Side-chain swaps in an antibody Fv against a MerR family regulator

The target was a MerR family DNA-binding transcriptional regulator from the Terrabacteria group.

Target sequence: MRVGDAAELLGISIDTLRRWAAAGKVRVRRSPGGQRLVDPTDLRRLQRARSSKKDRPIVAQSARNRFPGVVTRVNKDRVAAVVEVQAGPHRLVSLMTAEAAEELSLRAGVSVVCVVKATNVIVEVPRAR

Starting Fv, with its heavy and light chains each numbered sequentially: VH: QVQLVQSGAEVKKPGASVKVSCKASGYTFTRYWMHWVRQAPGQGLEWMGYIYAEVEYIKYNEKFKGKATMTSDTSASTAYMELSSLRSDDTAVYYCARGFDDSAVMAYWGQGTTVTVSS VL: DIVMTQSPSTLSASVGDRVTITCKASQSVSKYLAWYQQKPGKAPKLLISDATKLQSGVPSRFSGSGSGTEFTLTISSLQPDDFATYFCQQIYNSPYTFGQGTKLEIK

Predicted complex (target, then binder):
């Protein structure tokens, strides 16, 4: 597998994978065309090591936009739910299945944490009034 | 006092399109489900679908996919339903209706818009 | 689609009568059923939500009962103002289907 593809599969930077290769943690070879290829056996071993959910707080880094708040309103039918949360000065709105809202026992007054991936945060510059 | 005021009656020829409006007042338009229901002459009620404007969520009754298009203008607190490629069996009264906070039960209804399709 | 079947389709009764309209679902809808009244040329009016919850401003002679697949709307003492068509609707699952209607005619 090419180094770039392997880094993406492992959820790390190419520079991190290169450092691992230099440290002997993973074997890398060149193809006849000069491409750097990660050893498939080492790649599979590294995937297993990184997939341990109990011992790896990777979720905390991927969830850096965390907004503690309180549910103020749940507006739903049997299929879909719109959940409103007051998180400090900000009102946040989440769309989910009605089943998910029920499984989480969401109702007004429930303490929650709203989580947003960095790639889903849109930044706009407001005009002066 | 929740109020839904619909656009006036329309007479159309087969093949045309029509856009029915539903202007909401007395509540925050974007924070409630808005339903559309039709009633053909002498017939019962048919649920067409609903829209939740704030999160841009729309669900159609499969029967009306491709016939009806639901949209909204949040700045005008107005929901729209457009019917395309009109046929004589699209002749009906079309209602908008608002649900409760926690239910799809339709507590508030517009007055209805009669759409007549005739050659 | 969940099919809602009302019976009777037409009902004739006298002022003061006790009237019962039945709504049957093709599968369980739990308590997620509403009743509406519609007069000619008017939008439907919500009478009952969640099978049994009487709406504000609806006369107490109206009551709803049932759960699962079988529901009833009862008018304990029929009044002239009750001449209308009545619809049940399930709100358990999309599409939110209505019964075909029951026309109540006063003798």
């Amino acid at each position: 597998m090419r180094v770039g593809d392997a880094a993406e599969l492992l959820g790390i930077s190419i520079d991190t994978l290169r450092r691992w290769a230099a440290a002997g943690k993973v074997r890398v070879r060149r193809s006849p065309g000069g491409q750097r290829l990660v050893d498939p056996t080492d790649l599979r071993r590294l995937q297993r090591a990184r997939s341990s959910k109990k011992d790896r707080p990777i979720v905390a880094q991927s969830a850096r936009n965390r907004f503690p708040g309180v549910v103020t309103r749940v507006n739903k039918d049997r299929v879909a739910a719109v959940v409103e949360v007051q998180a400090g000065p900000h009102r946040l709105v989440s769309l989910m299945t009605a089943e998910a809202a029920e499984e989480l026992s969401l109702r007004a007054g429930v303490s929650v944490v709203c989580v947003v991936k960095a790639t889903n945060v849109i930044v706009e510059v407001p005009r002066a009034r | 006092q929740v109020q839904l005021v619909q656009s006036g009656a329309e007479v159309k020829k087969p093949g045309a399109s029509v856009k029915v409006s539903c202007k909401a007042s007395g509540y925050t338009f974007t924070r409630y489900w808005m339903h559309w229901v039709r009633q053909a002459p002498g017939q019962g009620l048919e649920w067409m679908g609903y829209i939740y404007a704030e999160v841009e969520y729309i669900k159609y009754n499969e029967k009306f996919k491709g016939k009806a298009t639901m949209t909204s203008d949040t700045s005008a607190s107005t929901a729209y339903m457009e019917l395309s490629s009109l046929r004589s069996d699209d002749t009906a009264v079309y209602y908008c209706a608002r649900g409760f906070d926690d239910s799809a039960v339709m507590a508030y209804w517009g007055q209805g818009t009669t759409v007549t399709v005739s050659s | 689609d969940i099919v809602m079947t009302q019976s009777p389709s037409t009902l004739s009764a006298s002022v003061g009568d006790r009237v019962t309209i039945t709504c049957k679902a093709s599968q369980s809808v739990s308590k997620y059923l509403a009743w509406y009244q519609q007069k000619p040329g008017k939008a439907p009016k919500l009478l009952i939500s969640d099978a049994t919850k009487l709406q504000s401003g609806v006369p107490s002679r109206f009551s709803g009962s049932g759960s699962g697949t079988e529901f009833t709307l009862t008018i304990s003492s029929l009044q002239p103002d009750d001449f209308a068509t009545y619809f049940c609707q399930q709100i358990y699952n999309s599409p939110y289907t209505f019964g075909q209607g029951t026309k109540l005619e006063i003798k």

All structures and all shifts in binding described here were predicted by computation, and none was checked by experiment.

1. The first candidate carried heavy V55->L in CDR-H2, where the valine rested against target L95. The predicted outcome was a loss of binding relative to the starting design, which served as the baseline. The variant could not be placed reliably on the target, so its contacts were unknown. Leucine reaches farther than valine and may have fitted this nonpolar spot less well.

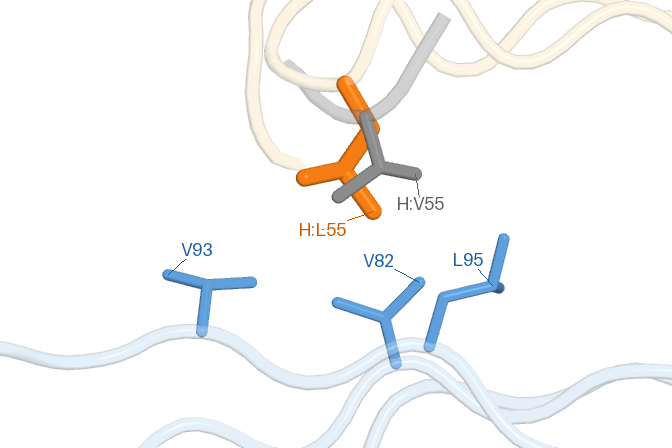
Heavy V55->L is shown with the old side chain in gray, the new one in orange, and target V82, V93 and L95 in blue. Each close-up shows one of several predicted models, with close polar atoms joined by dashes; the text follows the consensus of the predictions, so the two can differ.

2. Heavy A104->F enlarged a CDR-H3 residue that only grazed target K76 and D77. What the swap did, in the model, was reduce binding. No dependable structure of the complex emerged, but a plausible reading is that the space around the alanine could not take a phenyl ring.

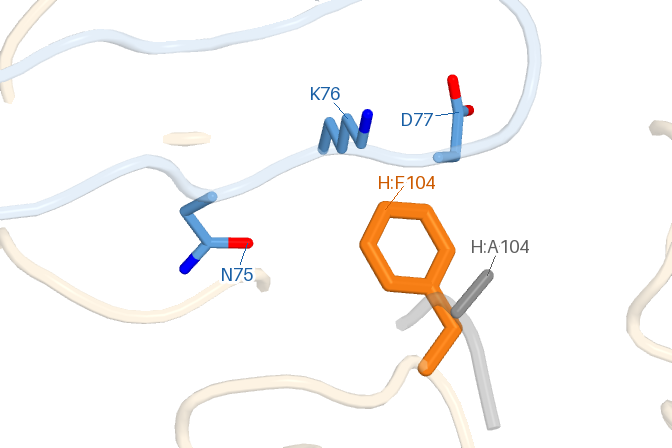
Heavy A104->F is shown with target N75, K76 and D77.

3. Heavy Y52->L removed a CDR-H2 ring that lay against target N75 and V82. Given this swap, predicted binding dropped. The binding geometry was left uncertain, though a branched leucine would probably cover these two strand residues less well than a flat ring.

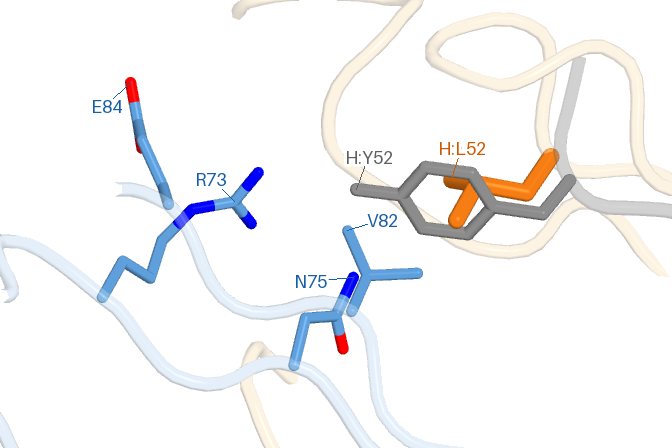
Heavy Y52->L appears beside target R73, N75, V82 and E84.

4. Heavy Y52->F kept the ring that met target N75 and V82 and deleted only its hydroxyl. According to the prediction, this made the Fv worse at holding the target, and no trustworthy placement was found. Since both leucine and phenylalanine fell short, the hydroxyl seemed to matter, although the baseline showed no hydrogen bond from it to the target that would explain why.

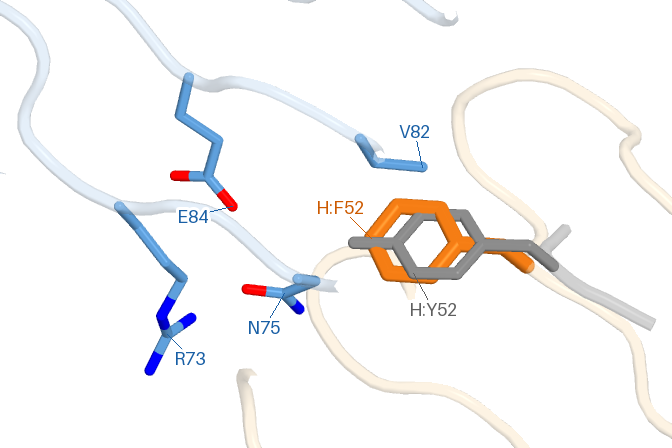
Heavy Y52->F appears beside target R73, N75, V82 and E84.

5. Heavy F100->A cut back a CDR-H3 side chain that made only glancing contact with target N75. With alanine in place, the target was predicted to be engaged far better than by the baseline, and this candidate became the new baseline. The alanine touched target N75 just as lightly, so direct contacts did not explain the gain. The bulky ring may have kept the loop from settling into a shape suited to binding.

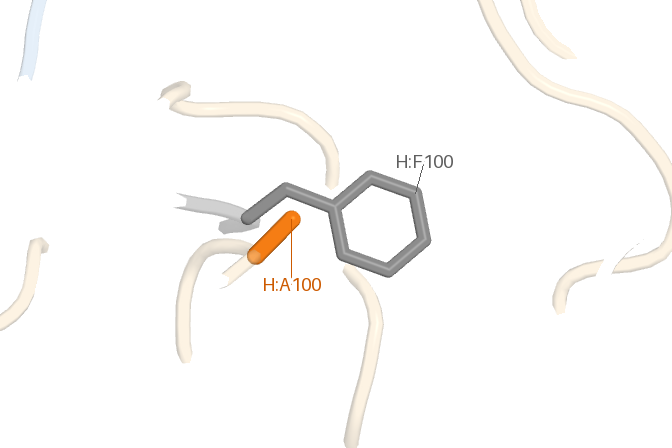
Heavy F100->A is shown with no target residue near enough to be drawn.

6. Heavy R31->M replaced a CDR-H1 arginine that formed a salt bridge with target E84 and a backbone hydrogen bond with target R73, while lying near the positive charges of target R73 and R91. Once methionine was introduced, computed binding weakened sharply, and the complex could not be modelled with confidence. Losing the salt bridge probably cost much more than was saved by easing the repulsion.

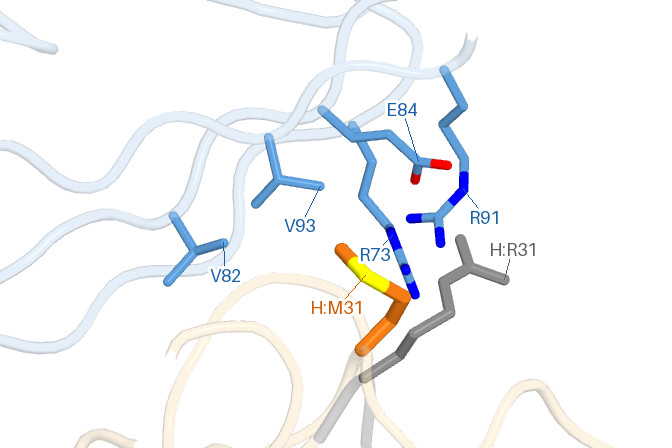
Heavy R31->M is drawn with target R73, E84 and R91 among its neighbours.

7. This candidate combined heavy Y32->F + heavy S103->N. The tyrosine, in CDR-H1, leaned on target R73, and the serine, in CDR-H3, shared a backbone hydrogen bond with target N75. The outcome was a predicted gain in binding, and both swaps joined the baseline. Each new residue kept its predecessor's contact, while light N93 acquired a hydrogen bond to target R78. A small adjustment across the interface may have been responsible, but neither swap was tried alone, so neither could be given the credit.

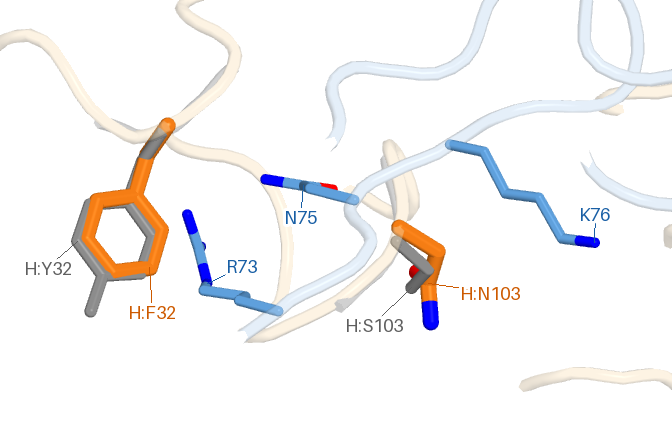
Heavy Y32->F + heavy S103->N are shown with target R73, N75 and K76.

8. Heavy A100->G removed the methyl group from a residue that just brushed target N75. Its effect was to reduce predicted binding greatly, leaving no reliable arrangement to inspect. Glycine allows a backbone many more conformations and may have loosened CDR-H3. Taken with the result for phenylalanine, this suggested a position that needed a side chain, but a small one.

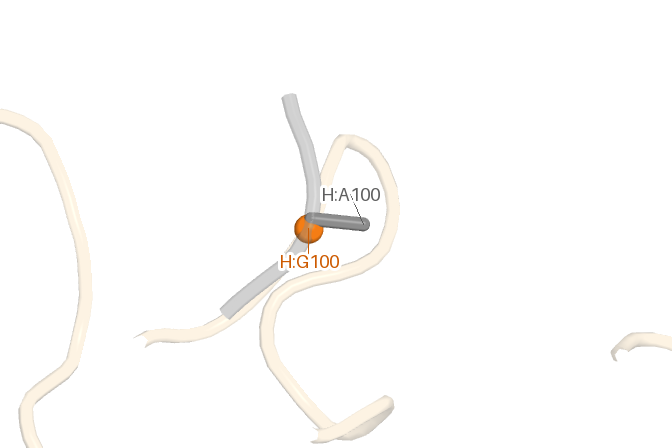
Heavy A100->G is laid onto the earlier design's pose, with no target residue close enough to be drawn.

9. Heavy R31->K exchanged one positive residue for another. In the baseline, the arginine paired with target E84, made backbone hydrogen bonds with target R73 and N75, and sat near the like charges of target R73 and R91. Given lysine, modelled binding fell steeply. The lysine kept the bond to target R73 and remained near target R91, but the salt bridge and the bond to target N75 were gone. Charge alone was apparently insufficient, and the reach and branched head of arginine probably supplied what both lysine and methionine lacked.

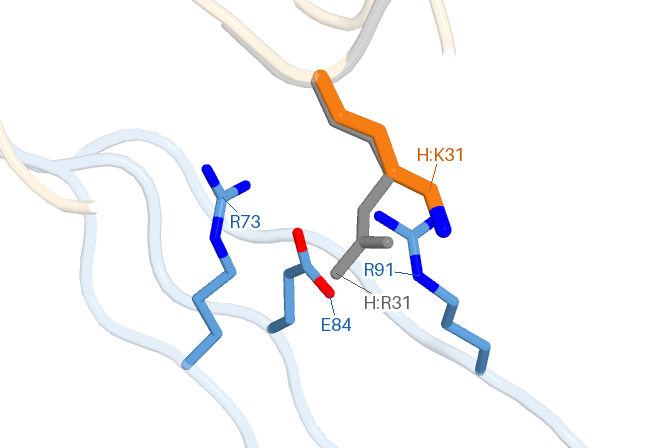
Heavy R31->K is drawn with target R73, E84 and R91.

10. Heavy E54->Q neutralized a CDR-H2 glutamate that formed a salt bridge with target R91, touched target V93 and lay close to the negative charge of target E84. The prediction was that the Fv held the target less well. Glutamine preserved the contact with target V93 but not the bridge, and heavy W33 gained a contact with target K76. Because the two side chains are so alike in shape, the missing charge was the likely cause.

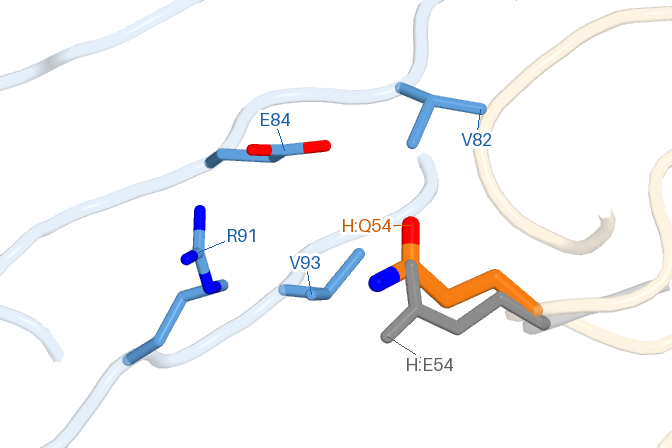
Heavy E54->Q is shown with target V82, E84, R91 and V93.

11. Heavy V55->I added one carbon to a side chain that now nestled against target V82 and L95. With isoleucine in place, computed binding was poorer than for the baseline. The new residue kept target L95 but traded target V82 for V93. Heavy W33 picked up target V82, while heavy Y52 lost its packing against target N75 and heavy E54 lost its own against target V93. The extra bulk seemed to disturb the neighbours, which would also account for the leucine result.

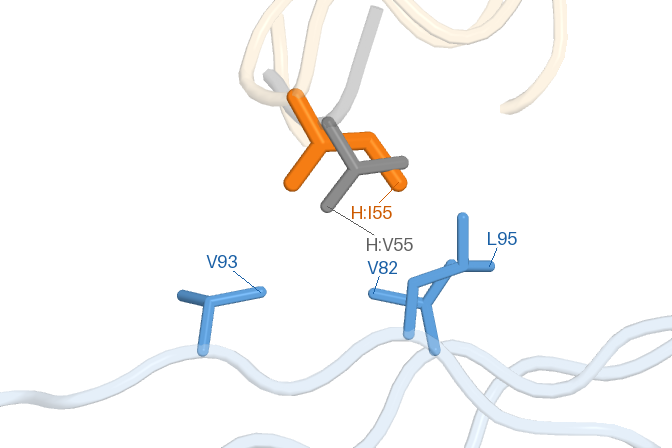
Heavy V55->I appears beside target V82, V93 and L95.

12. Light Y96->N shortened a CDR-L3 residue that was hydrogen-bonded to target D77. When asparagine was introduced, predicted binding stayed about the same, and the swap was not carried forward. The asparagine made no lasting contact with the target. Elsewhere, heavy W33 came to lie against target K76, and light Y92 replaced light N93 as a hydrogen-bond partner of target R78. Either the tyrosine's bond contributed little or these adjustments made up for it.

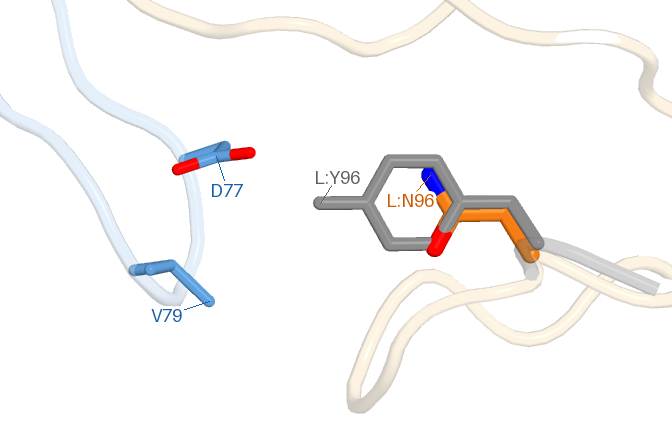
Light Y96->N is drawn with target D77 and V79.

13. Heavy E54->L put a nonpolar side chain in place of the glutamate that paired with target R91 and touched target V93. The computed outcome was a loss of binding. Leucine still met target V93, and heavy Y52 gained a hydrogen bond to target N75, but the salt bridge was absent. As with glutamine, packing alone did not appear to substitute for the charge pair.

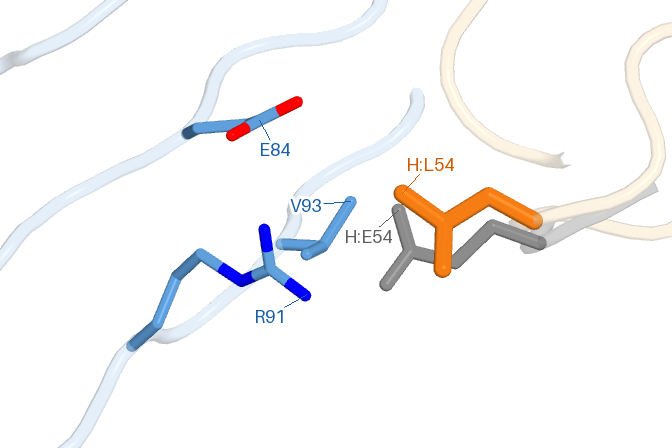
Heavy E54->L is shown with target E84, R91 and V93.

14. Light Y32->I replaced a CDR-L1 ring that lay against R78 in a target loop. The swap essentially left predicted binding as it was, and the baseline kept its tyrosine. Isoleucine rested on the same arginine, which suggested that this contact called for some nonpolar surface without requiring an aromatic ring.

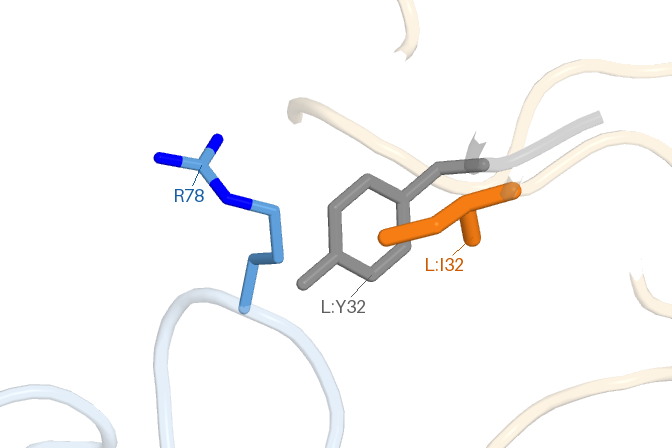
Light Y32->I appears beside target R78.

15. Heavy R31->W + heavy Y52->L altered two loops together. The arginine supplied the salt bridge to target E84 and backbone hydrogen bonds with target R73 and N75. The tyrosine covered target N75 and V82 and, in this baseline, also formed a hydrogen bond with target R73. According to the prediction, the pair made the Fv far worse at holding the target, and no convincing complex was obtained. The loss could not be divided between the swaps, though it agreed with the earlier losses at both positions.

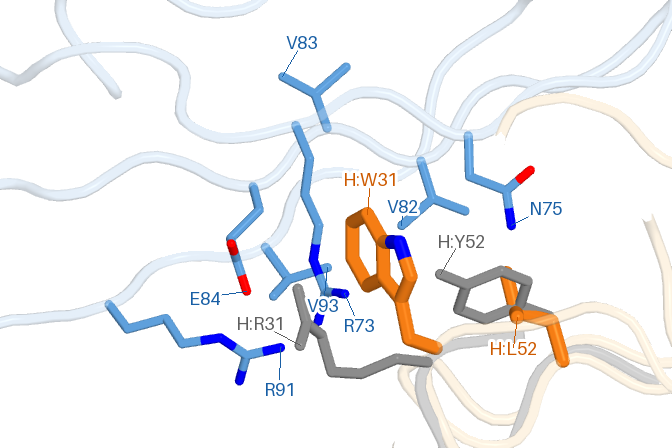
Heavy R31->W + heavy Y52->L are drawn with target residues including R73, N75, V82, E84 and R91.

16. Heavy W33->F placed a smaller ring in CDR-H1, where the tryptophan made a hydrogen bond to target N75. With phenylalanine in place, the target was predicted to be engaged better, and this candidate became the baseline. The new ring settled against target N75 and K76, while heavy Y52 moved its hydrogen bond from target R73 to N75. The smaller ring probably fitted this stretch of strand more closely, with the tyrosine taking over the polar role of the tryptophan.

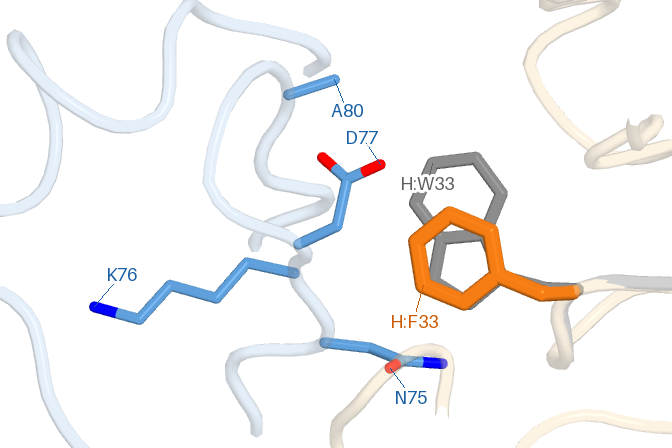
Heavy W33->F is shown with target N75, K76, D77 and A80.

17. Heavy E54->I + heavy D101->W exchanged two acidic residues for hydrophobic ones. The glutamate bridged to target R91 and touched target V93, and the aspartate, in CDR-H3, shared a backbone hydrogen bond with target R73. Once both swaps were introduced, predicted binding weakened greatly, and the position of the Fv became uncertain. Removing two negative charges near target arginines was a likely cause, perhaps compounded by the bulk of tryptophan, but the share of each swap was unknown.

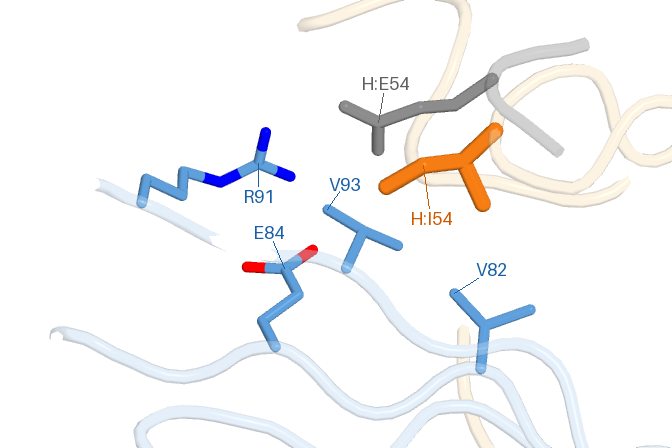
Heavy E54->I is laid onto the earlier design's pose beside target V82, E84, R91 and V93.

The best design overall was candidate 16, which differed from the start by heavy Y32->F + heavy W33->F + heavy F100->A + heavy S103->N. It was predicted to bind far better than the starting Fv, and its interface was modelled with confidence.

Final sequences: VH: QVQLVQSGAEVKKPGASVKVSCKASGYTFTRFFMHWVRQAPGQGLEWMGYIYAEVEYIKYNEKFKGKATMTSDTSASTAYMELSSLRSDDTAVYYCARGADDNAVMAYWGQGTTVTVSS VL: DIVMTQSPSTLSASVGDRVTITCKASQSVSKYLAWYQQKPGKAPKLLISDATKLQSGVPSRFSGSGSGTEFTLTISSLQPDDFATYFCQQIYNSPYTFGQGTKLEIK

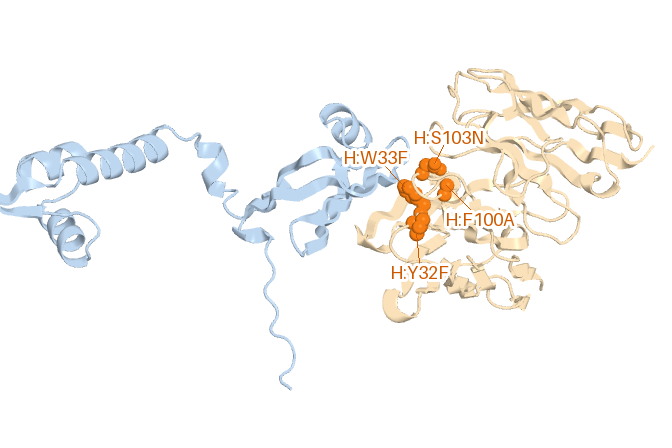
The whole final complex is shown with the target in pale blue, the Fv in pale orange, and the side chains that differ from the start as orange spheres.

The predictions favored a binder whose heavy chain covered the target's strands with two charge pairs beside a closely fitted nonpolar patch. Heavy R31 paired with target E84, and even lysine could not stand in for it. Heavy E54 paired with target R91 and outperformed its neutral replacements. Both were preferred despite like charges nearby. Over target A80, V82 and L95 lay heavy Y52, V55 and Y57, with tyrosine favored at heavy 52 and the compact valine at heavy 55. Heavy Y57 was never varied.

Around target N75 and K76, the predictions favored modest size: phenylalanine over tryptophan at heavy 33, and alanine over phenylalanine at heavy 100 and 104. Heavy F32 and N103 were supported only as a pair, and heavy D101, D102 and N103 tied CDR-H3 to target R73, K76 and N75 through backbone hydrogen bonds. The target loop bearing D77 and R78 was met by heavy Y50 and light Y32, Y92 and Y96, and it seemed more tolerant, since the swaps at light 32 and 96 made little predicted difference. The changes to avoid, by these predictions, were breaking either salt bridge, replacing heavy Y52, adding bulk at heavy 55 or 104, and putting either a large ring or glycine at heavy 100.